Scientist: The target is secondary thiamine-phosphate synthase enzyme from Methanosarcinales: MMAVSTHYLSFSTGGNADIIDITDDVSDALSKSGLSGGTATIFAPGATGAVTTIEYESGLISDLKDMLERIAPQNIEYAHNLKWGDGNGHSHVRAALLGPSLSVPFSGGRMQLGTWQQIIFIDLDNRPRDRKLIVQIVGE

The starting nanobody, numbered sequentially rather than by an antibody scheme, is: QVQLQESGGGLVQAGGSLRLSCAASGNTDGIDTMGWYRQAPGKEREFVAGINSGVAVYADSVKGRFTISRDNAKNTVYLQMNSLKPEDTAVYYCAADLVDDDPLYWGQGTQVTVSS

Computed backbone of the complex, before any changes:
């Protein structure tokens, strides 16, 4: 009785903590699955993207970017940069701290998100990227 | 599996212009972003400009002076460098990302020298 329904979200991102509300895209994938209850996993393949939730409003977007700069600033030495020369050591560390995936329960065909809680993808790379996220839904 | 070939480097006086080209060959179907990095002597290689299917992004030090463009039919990226400064002197490397692949693919580099 359990089914697996796999969907993909594709979009372009601008790097440098580009923060994208993907809540509606995930909700659309859930609707297309035809499942009424279970768990939706959102996973960002690659080492410089992250998935989490936030209240998606301009103040908190600014605060999140400021926090990332305080914790893993761009303008310090990273061993990654010395080895690979791509200048994005901060991007990898930030992505590892935030994590590449999120699991969201759903019931009654709807995700169990709070009223002020949006699912976001964060492009932490120092360059623009084309991203392809996986939304895998397991349920009945 | 992807090879990158740069061209267009050279010597130019300050205030001048150069246009760099980079052609990708091999298995190009998965190319995400193409772009340019540069490395001056004694410095780390730094991002200059990148372009994916919908967005172009520039380092602050080159905004307004450099323009990146891409010809998808030729799998070629260009860097138009205007108002060049001695500080732009570096080896310029073409780079490509593949979708869902973390390591960049690099060209051999082309020298740009800006004399005062």
């Amino acid at each position: 009785m359990m089914a697996v329904s796999t969907h993909y979200l594709s979009f372009s991102t601008g790097g440098n903590a580009d923060i994208i509300d993907i809540t509606d895209d995930v909700s659309d994938a859930l609707s297309k699955s035809g499942l009424s209850g279970g768990t939706a996993t959102i996973f960002a393949p690659g080492a410089t993207g992250a998935v989490t939730t936030i209240e998606y409003e301009s103040g908190l977007i600014s605060d999140l970017k400021d926090m990332l700069e305080r914790i893993a600033p761009q303008n310090i030495e990273y061993a990654h940069n010395l080895k690979w020369g791509d200048g994005n050591g901060h991007s990898h560390v930030r992505a590892a701290l935030l994590g590449p995936s999120l699991s969201v329960p759903f019931s009654g065909g709807r995700m169990q998100l709070g009223t002020w809680q949006q699912i976001i993808f964060i492009d932490l790379d120092n360059r623009p990227r084309d991203r392809k996220l996986i939304v895998q839904i397991v349920g009945e | 599996q992807v090879q990158l070939q740069e061209s267009g480097g050279g010597l130019v006086q300050a205030g001048g212009s150069l246009r760099l080209s980079c052609a990708a060959s091999g298995n190009t179907d998965g190319i995400d972003t193409m772009g340019w990095y540069r490395q001056a002597p004694g410095k780390e290689r730094e991002f200059v400009a990148g372009i994916n299917s919908g967005v172009a992004v520039y380092a602050d030090s080159v905004k307004g002076r450099f323009t990146i463009s891409r010809d998808n039919a030729k799998n070629t990226v260009y860097l138009q460098m205007n108002s060049l400064k001695p500080e732009d002197t570096a080896v310029y490397y073409c780079a490509a990302d593949l979708v869902d692949d973390d390591p960049l693919y690099w060209g051999q580099g082309t020298q740009v020298t800006v004399s005062s």

Colleague: All the structures and effects on binding here are a model's predictions, presumably reasonable but not measured.

Scientist: The first trial changes the binder's D to E at position 97 and D to G at 101, both in CDR3. D97 forms salt bridges with target R127 and R129, while D101 only grazes R129. What happens?

Colleague: The pair is predicted to be very damaging, and the model cannot place the binder with confidence. Glutamate keeps the charge but reaches farther, so it may fit the arginines poorly. Glycine could also loosen the loop.

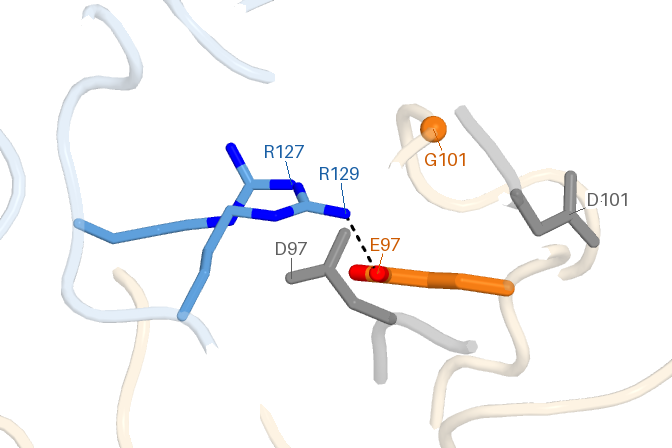
The binder's D to E at 97 and D to G at 101 near target R127 and R129, with old side chains gray, new ones orange and target residues blue. Dashes in these pictures mark polar contacts in a single prediction; the description keeps to bonds found in a majority of the models.

Scientist: Trial 2 makes S to T at position 53 in CDR2 and P to R at 103 in CDR3. S53 hydrogen-bonds to target S12 and D130, and P103 has no lasting contact.

Colleague: The calculation favors this, so it becomes the baseline. T53 still bonds to those residues and now rests against D130, which also gains a hydrogen bond from binder N52. R103 finds no steady partner. Threonine's extra methyl may improve the fit, though replacing proline could matter too.

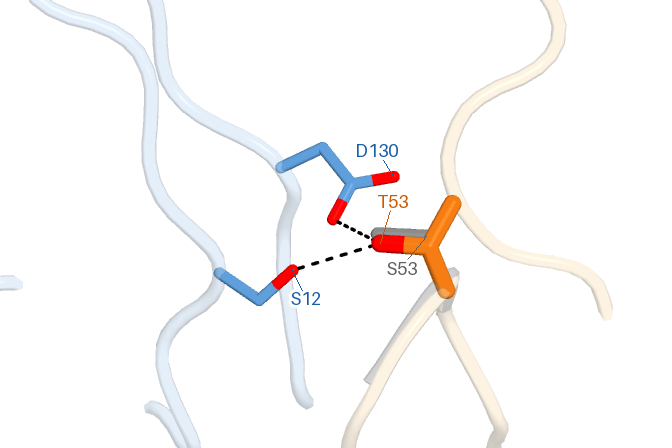
S to T at 53, beside target S12 and D130.

Scientist: What about T to I at position 33 in CDR1, D to F at 97 and L to M at 98? T33 lies against target P128 and bonds to its backbone, D97 pairs with the arginines, and L98 brushes R129.

Colleague: That design is far less likely to bind, by the model, and no reliable complex emerges. Losing the charge at 97 and the hydroxyl at 33 plausibly leaves polar target groups without partners.

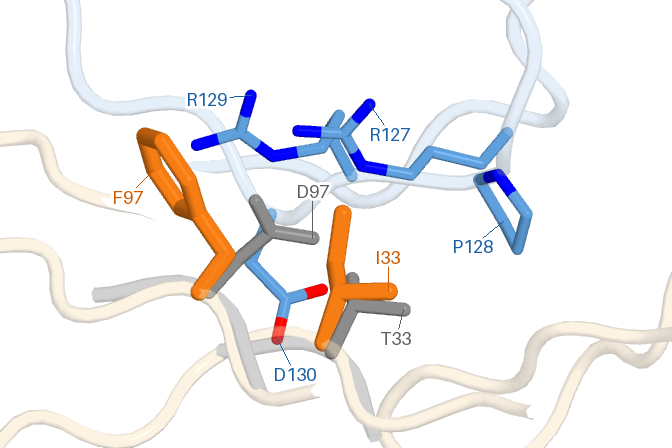
T to I at 33 and D to F at 97, overlaid on the earlier pose, with target R127 through D130.

Scientist: Trial 4 combines T to Q at position 53, D to K at 97 and D to N at 102. T53 bonds to target S12 and D130, and D97 to the arginines. D102 sits against target G46 and A47, hydrogen-bonds to A47 and T48, and forms a salt bridge with R129.

Colleague: It is strongly disfavored by the calculation, with no dependable pose. Removing acids and putting a lysine beside the arginines probably turns attraction into repulsion.

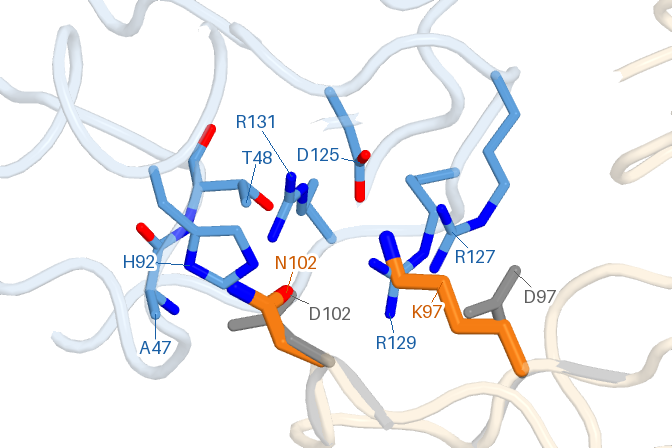
D to N at 102 and D to K at 97, overlaid on the earlier pose, with target A47, T48, R127 and R129.

Scientist: And N to H at position 52, L to Y at 98 and L to Q at 104? N52 bonds to target D130 and the backbone of T13 and R129. L98 skims R129, and L104 leans on R127.

Colleague: Together they are predicted to be severely damaging, leaving the binder's placement uncertain. Histidine may crowd the space at 52, or glutamine may cover R127 less well than leucine.

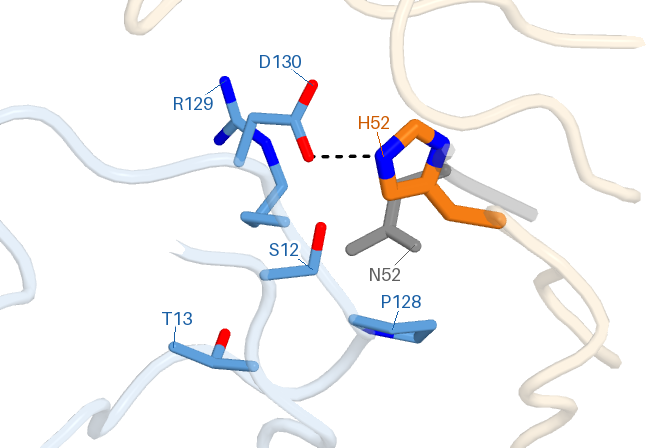
N to H at 52, among target S12, T13 and P128 through D130.

Scientist: Trial 6 is all in CDR2: I to V at position 51, N to D at 52 and V to E at 57. I51 hardly reaches target P128, N52 bonds to T13, R129 and D130, and V57 rests on G14 and P128.

Colleague: By the model, binding is much less likely, and again there is no trustworthy pose. An acid at 52 could repel target D130, while glutamate brings charge to a nonpolar contact.

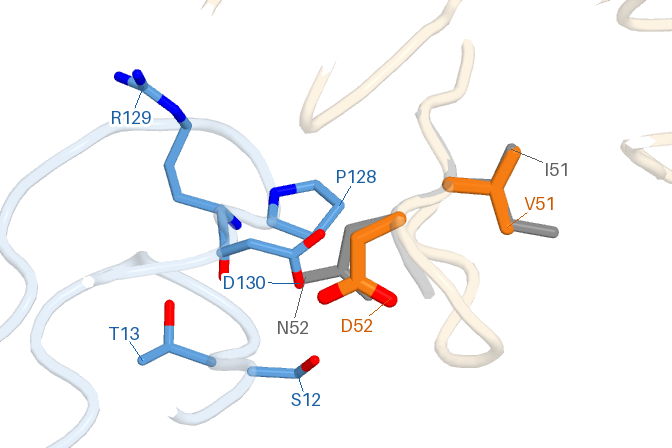
N to D at 52 and I to V at 51, overlaid on the earlier pose, with target T13 and P128 through D130.

Scientist: How do D to S at position 32 and V to L at 99 fare? D32 has a salt bridge to target R129 and bonds to the backbone of D130, but sits near that residue's negative charge. V99 makes no regular contact.

Colleague: They are predicted to be advantageous and join the baseline. S32 hydrogen-bonds to D130, and L99 reaches target D130, R131 and K132. Less repulsion and more buried surface may outweigh the lost salt bridge and binder N52's lost bond to D130.

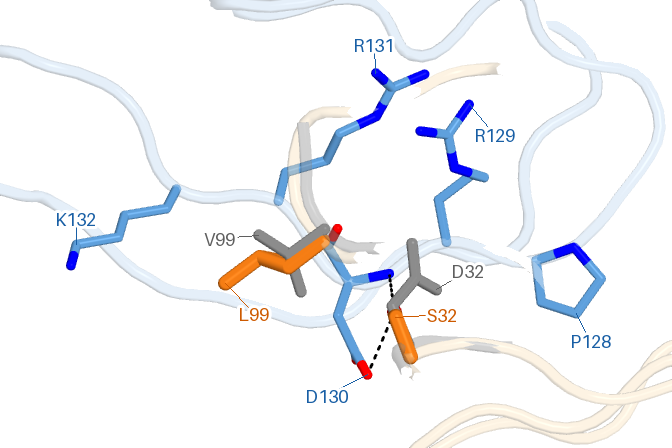
D to S at 32 and V to L at 99, with target R129 through K132.

Scientist: Trial 8 has T to S at position 53, V to T at 55 and D to N at 102. T53 contacts target S12 and D130, and V55 lightly touches S12 through G14 and P128. D102 engages G46 through T48 and R129.

Colleague: The calculation heavily disfavors this set. S53 keeps its side-chain hydrogen bonds and T55 stays peripheral, but N102 only rests on A47, without the salt bridge or hydrogen bonds. Binder L99 also slips off R131 and K132. The missing charge is my main suspect, although it is not isolated.

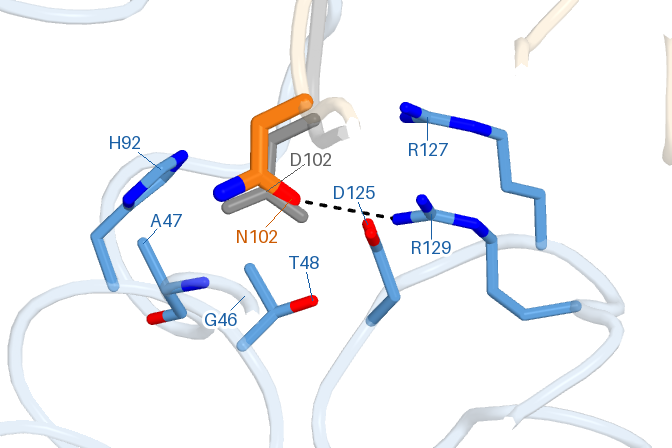
D to N at 102, with target G46 through T48 and R129.

Scientist: Suppose we make V to S at position 55 and V to T at 57. V55 is at the edge of the contact, and V57 lies on target G14 and P128.

Colleague: The model rates that as less likely to bind. S55 loses touch with the target, T57 keeps only P128, and binder L99 leaves R131 and K132. The valines may supply useful nonpolar cover.

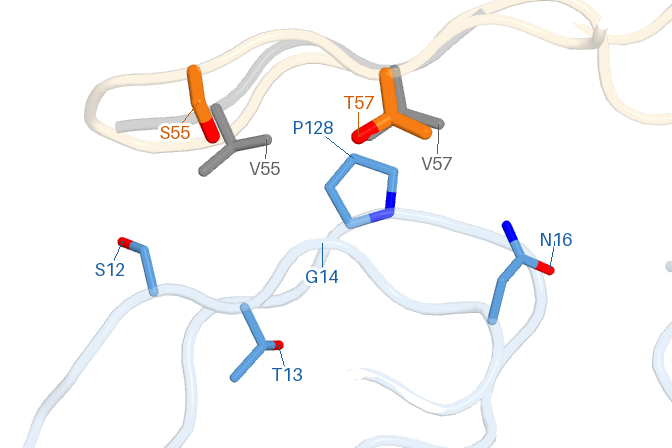
V to T at 57 and V to S at 55, near target S12 through G14 and P128.

Scientist: Trial 10 changes D to N at position 100 and D to S at 101. D100 now sits against target P45, and the backbone of D101 bonds to R129.

Colleague: This pair is favored by the calculation and is carried forward. N100 and S101 make the same contacts as before, so contacts don't explain the gain. Perhaps trimming charge eases repulsion within an acidic CDR3.

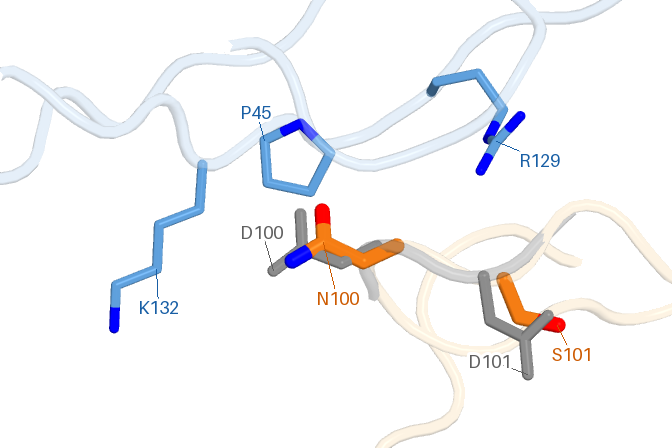
D to N at 100 and D to S at 101, with target P45, R129 and K132.

Scientist: What comes of T to I at position 33, V to L at 55 and D to S at 97? T33 bonds to the backbone of target P128, V55 grazes T13 and its neighbors, and D97 holds R127 and R129.

Colleague: The predicted damage is large. I33 lies against P128 and R129 without the hydrogen bond, L55 meets T13, and S97 has no stable contact. Added nonpolar contact apparently cannot replace the lost polar interactions, especially the salt bridges.

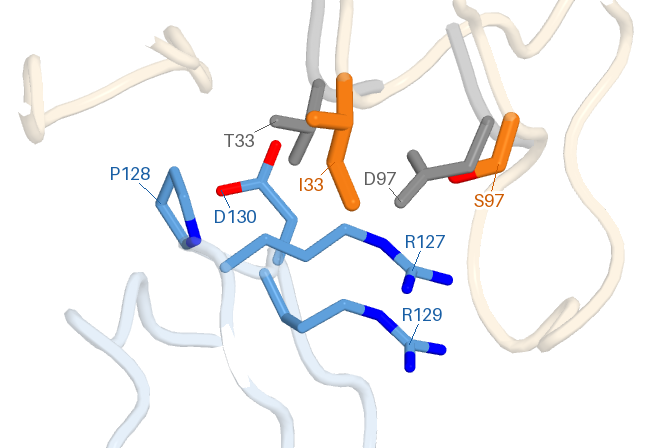
T to I at 33 and D to S at 97, with target R127 through D130.

Scientist: Trial 12 is T to M at position 53 with L to Q at 98. T53 hydrogen-bonds to target S12 and D130, while L98 just skims R129.

Colleague: These are predicted to be tolerated, with about no change, and the baseline stands. M53 rests on D130 without hydrogen bonds, and Q98 remains marginal. The hydroxyl at 53 therefore seems dispensable.

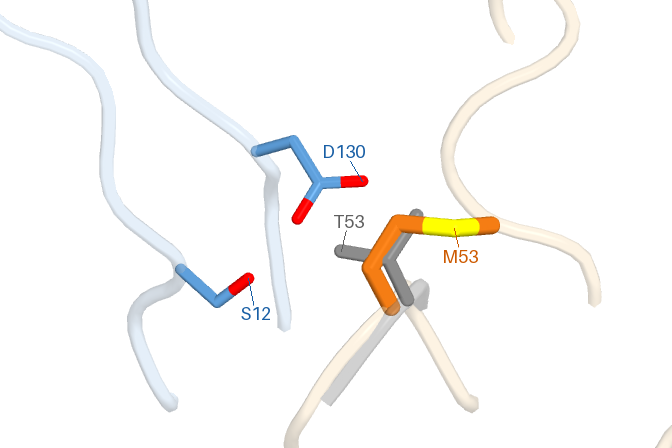
T to M at 53, beside target S12 and D130.

Scientist: On this baseline, what about repeating V to S at position 55 and V to T at 57? V55 still brushes target S12 through G14, and V57 covers G14 and P128.

Colleague: Once more the calculation disfavors the pair. T57 keeps P128 and this time bonds to the backbone of G14, but S55 is out of contact, and binder T53 no longer rests on D130. The new bond may not make up for the lost cover.

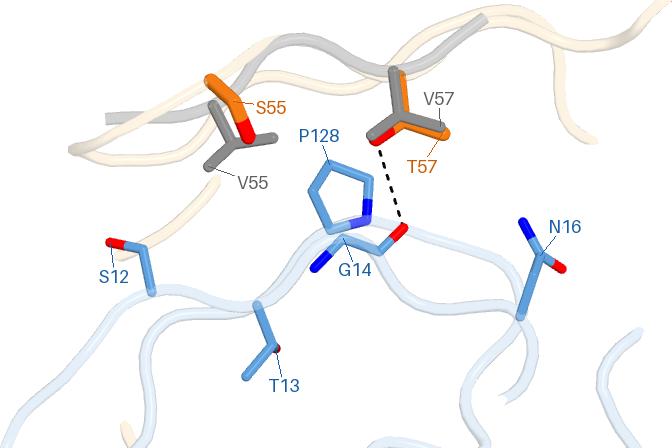
V to T at 57 and V to S at 55, with target S12 through G14, N16 and P128.

Scientist: Trial 14 makes N to A at position 52, G to D at 54 and V to T at 57. N52 bonds to the backbone of target T13 and R129, G54 scarcely touches S12, and V57 lies on G14 and P128.

Colleague: This design is more likely to bind, by the model, and becomes the baseline. A52 fits against P128 and R129, the backbone of D54 bonds to S12, and T57 bonds to the backbone of G14. Binder V55 settles on T13, although T33 leaves P128 and T53 loses its bond to S12. Small alanine may let CDR2 reseat. Since T57 works in this company, serine at 55 looks like the earlier liability.

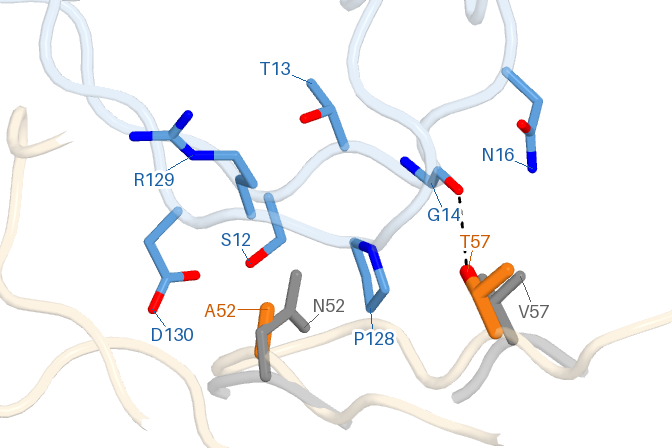
N to A at 52 and V to T at 57, with target S12 through G14 and P128 through D130.

Scientist: And D to W at position 54 with D to N at 102? D54 bonds to target S12 through its backbone. D102 touches G46, A47 and H92 and pairs with R129.

Colleague: That is predicted to be damaging. W54 keeps the backbone bond and adds contact with S12. N102 holds A47 and H92 but loses G46 and the salt bridge, which again suggests that the charge matters.

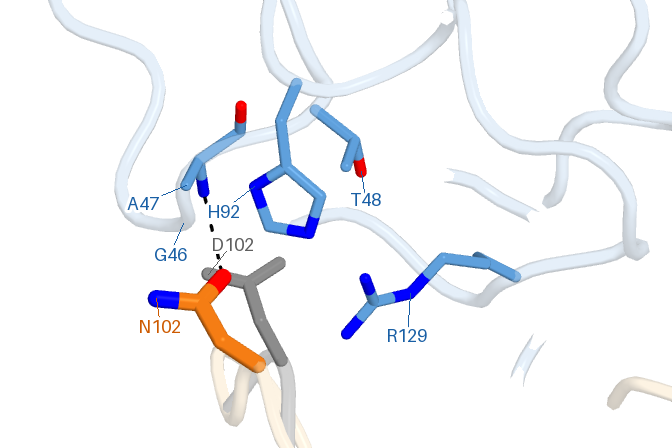
D to N at 102, with target G46, A47, H92 and R129.

Scientist: Trial 16 makes T to Y at position 53 and D to Y at 97. T53 hydrogen-bonds to target D130, and D97 pairs with R127 and R129.

Colleague: The calculation strongly disfavors it and finds no convincing pose. Tyrosine may be too bulky at 53, but the lost acid at 97 is the likelier cause, given the earlier trials there.

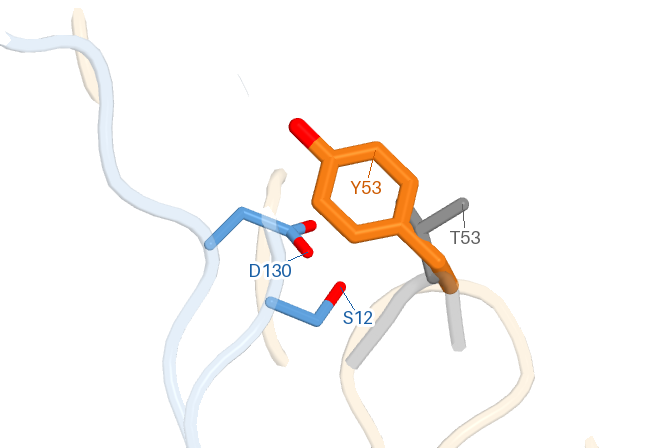
T to Y at 53, overlaid on the earlier pose, with target S12 and D130.

Scientist: What about G to L at position 50 and L to V at 104? G50 is only just in touch with target P128, and L104 lies along R127.

Colleague: Binding is far less likely, by the model. L50 presses on R127 and P128, while V104 nearly loses R127. Binder S32, Y37 and R45 lose contacts with target D130, D86 and G85, respectively. Added bulk at 50 may shift the binder, and valine may be too short.

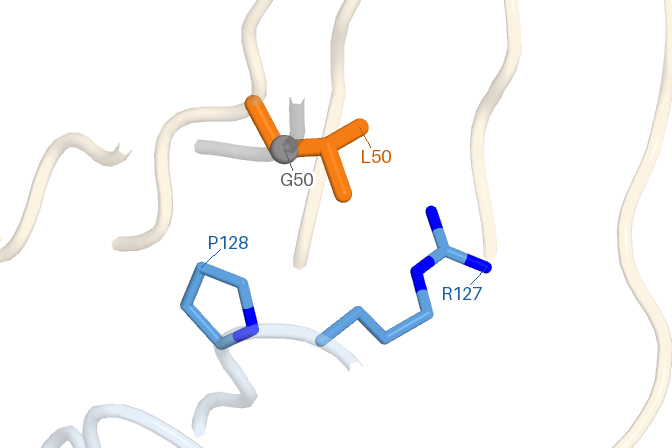
G to L at 50, beside target R127 and P128.

Scientist: So which design is best overall?

Colleague: The one from trial 14, which also carries the mutations of trials 2, 7 and 10. It has a confidently modelled interface and is far more likely to bind than the start, by the model: QVQLQESGGGLVQAGGSLRLSCAASGNTDGISTMGWYRQAPGKEREFVAGIATDVATYADSVKGRFTISRDNAKNTVYLQMNSLKPEDTAVYYCAADLLNSDRLYWGQGTQVTVSS

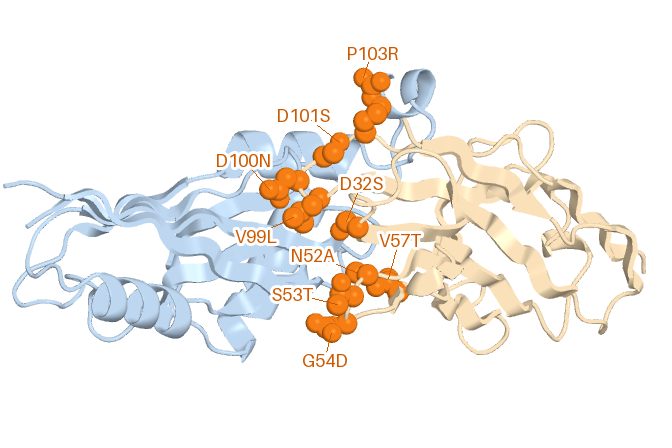
The final complex, with the target pale blue, the binder pale orange and side chains that differ from the start as orange spheres.

Scientist: What does this target want from a binder?

Colleague: Chiefly, the predictions favor aspartates at binder positions 97 and 102, facing target R127 and R129. Every design that replaces either fares worse, even with glutamate at 97, though other mutations always come along. Around them, the model favors leucine at 104 on target R127, leucine at 99 on D130 and K132, and neutral polar residues at 32, 33, 100 and 101. Binder framework residues Y37, R45 and W106 meet target G85 and D86, and F47 covers R127 and P128.

In CDR2, the predictions favor small residues at 50 and 52, threonine or methionine at 53, valine at 55 and a threonine at 57 that can bond to target G14. They argue against bulk beside target P128, serine at 55, and acids at 32 or 52 close to target D130.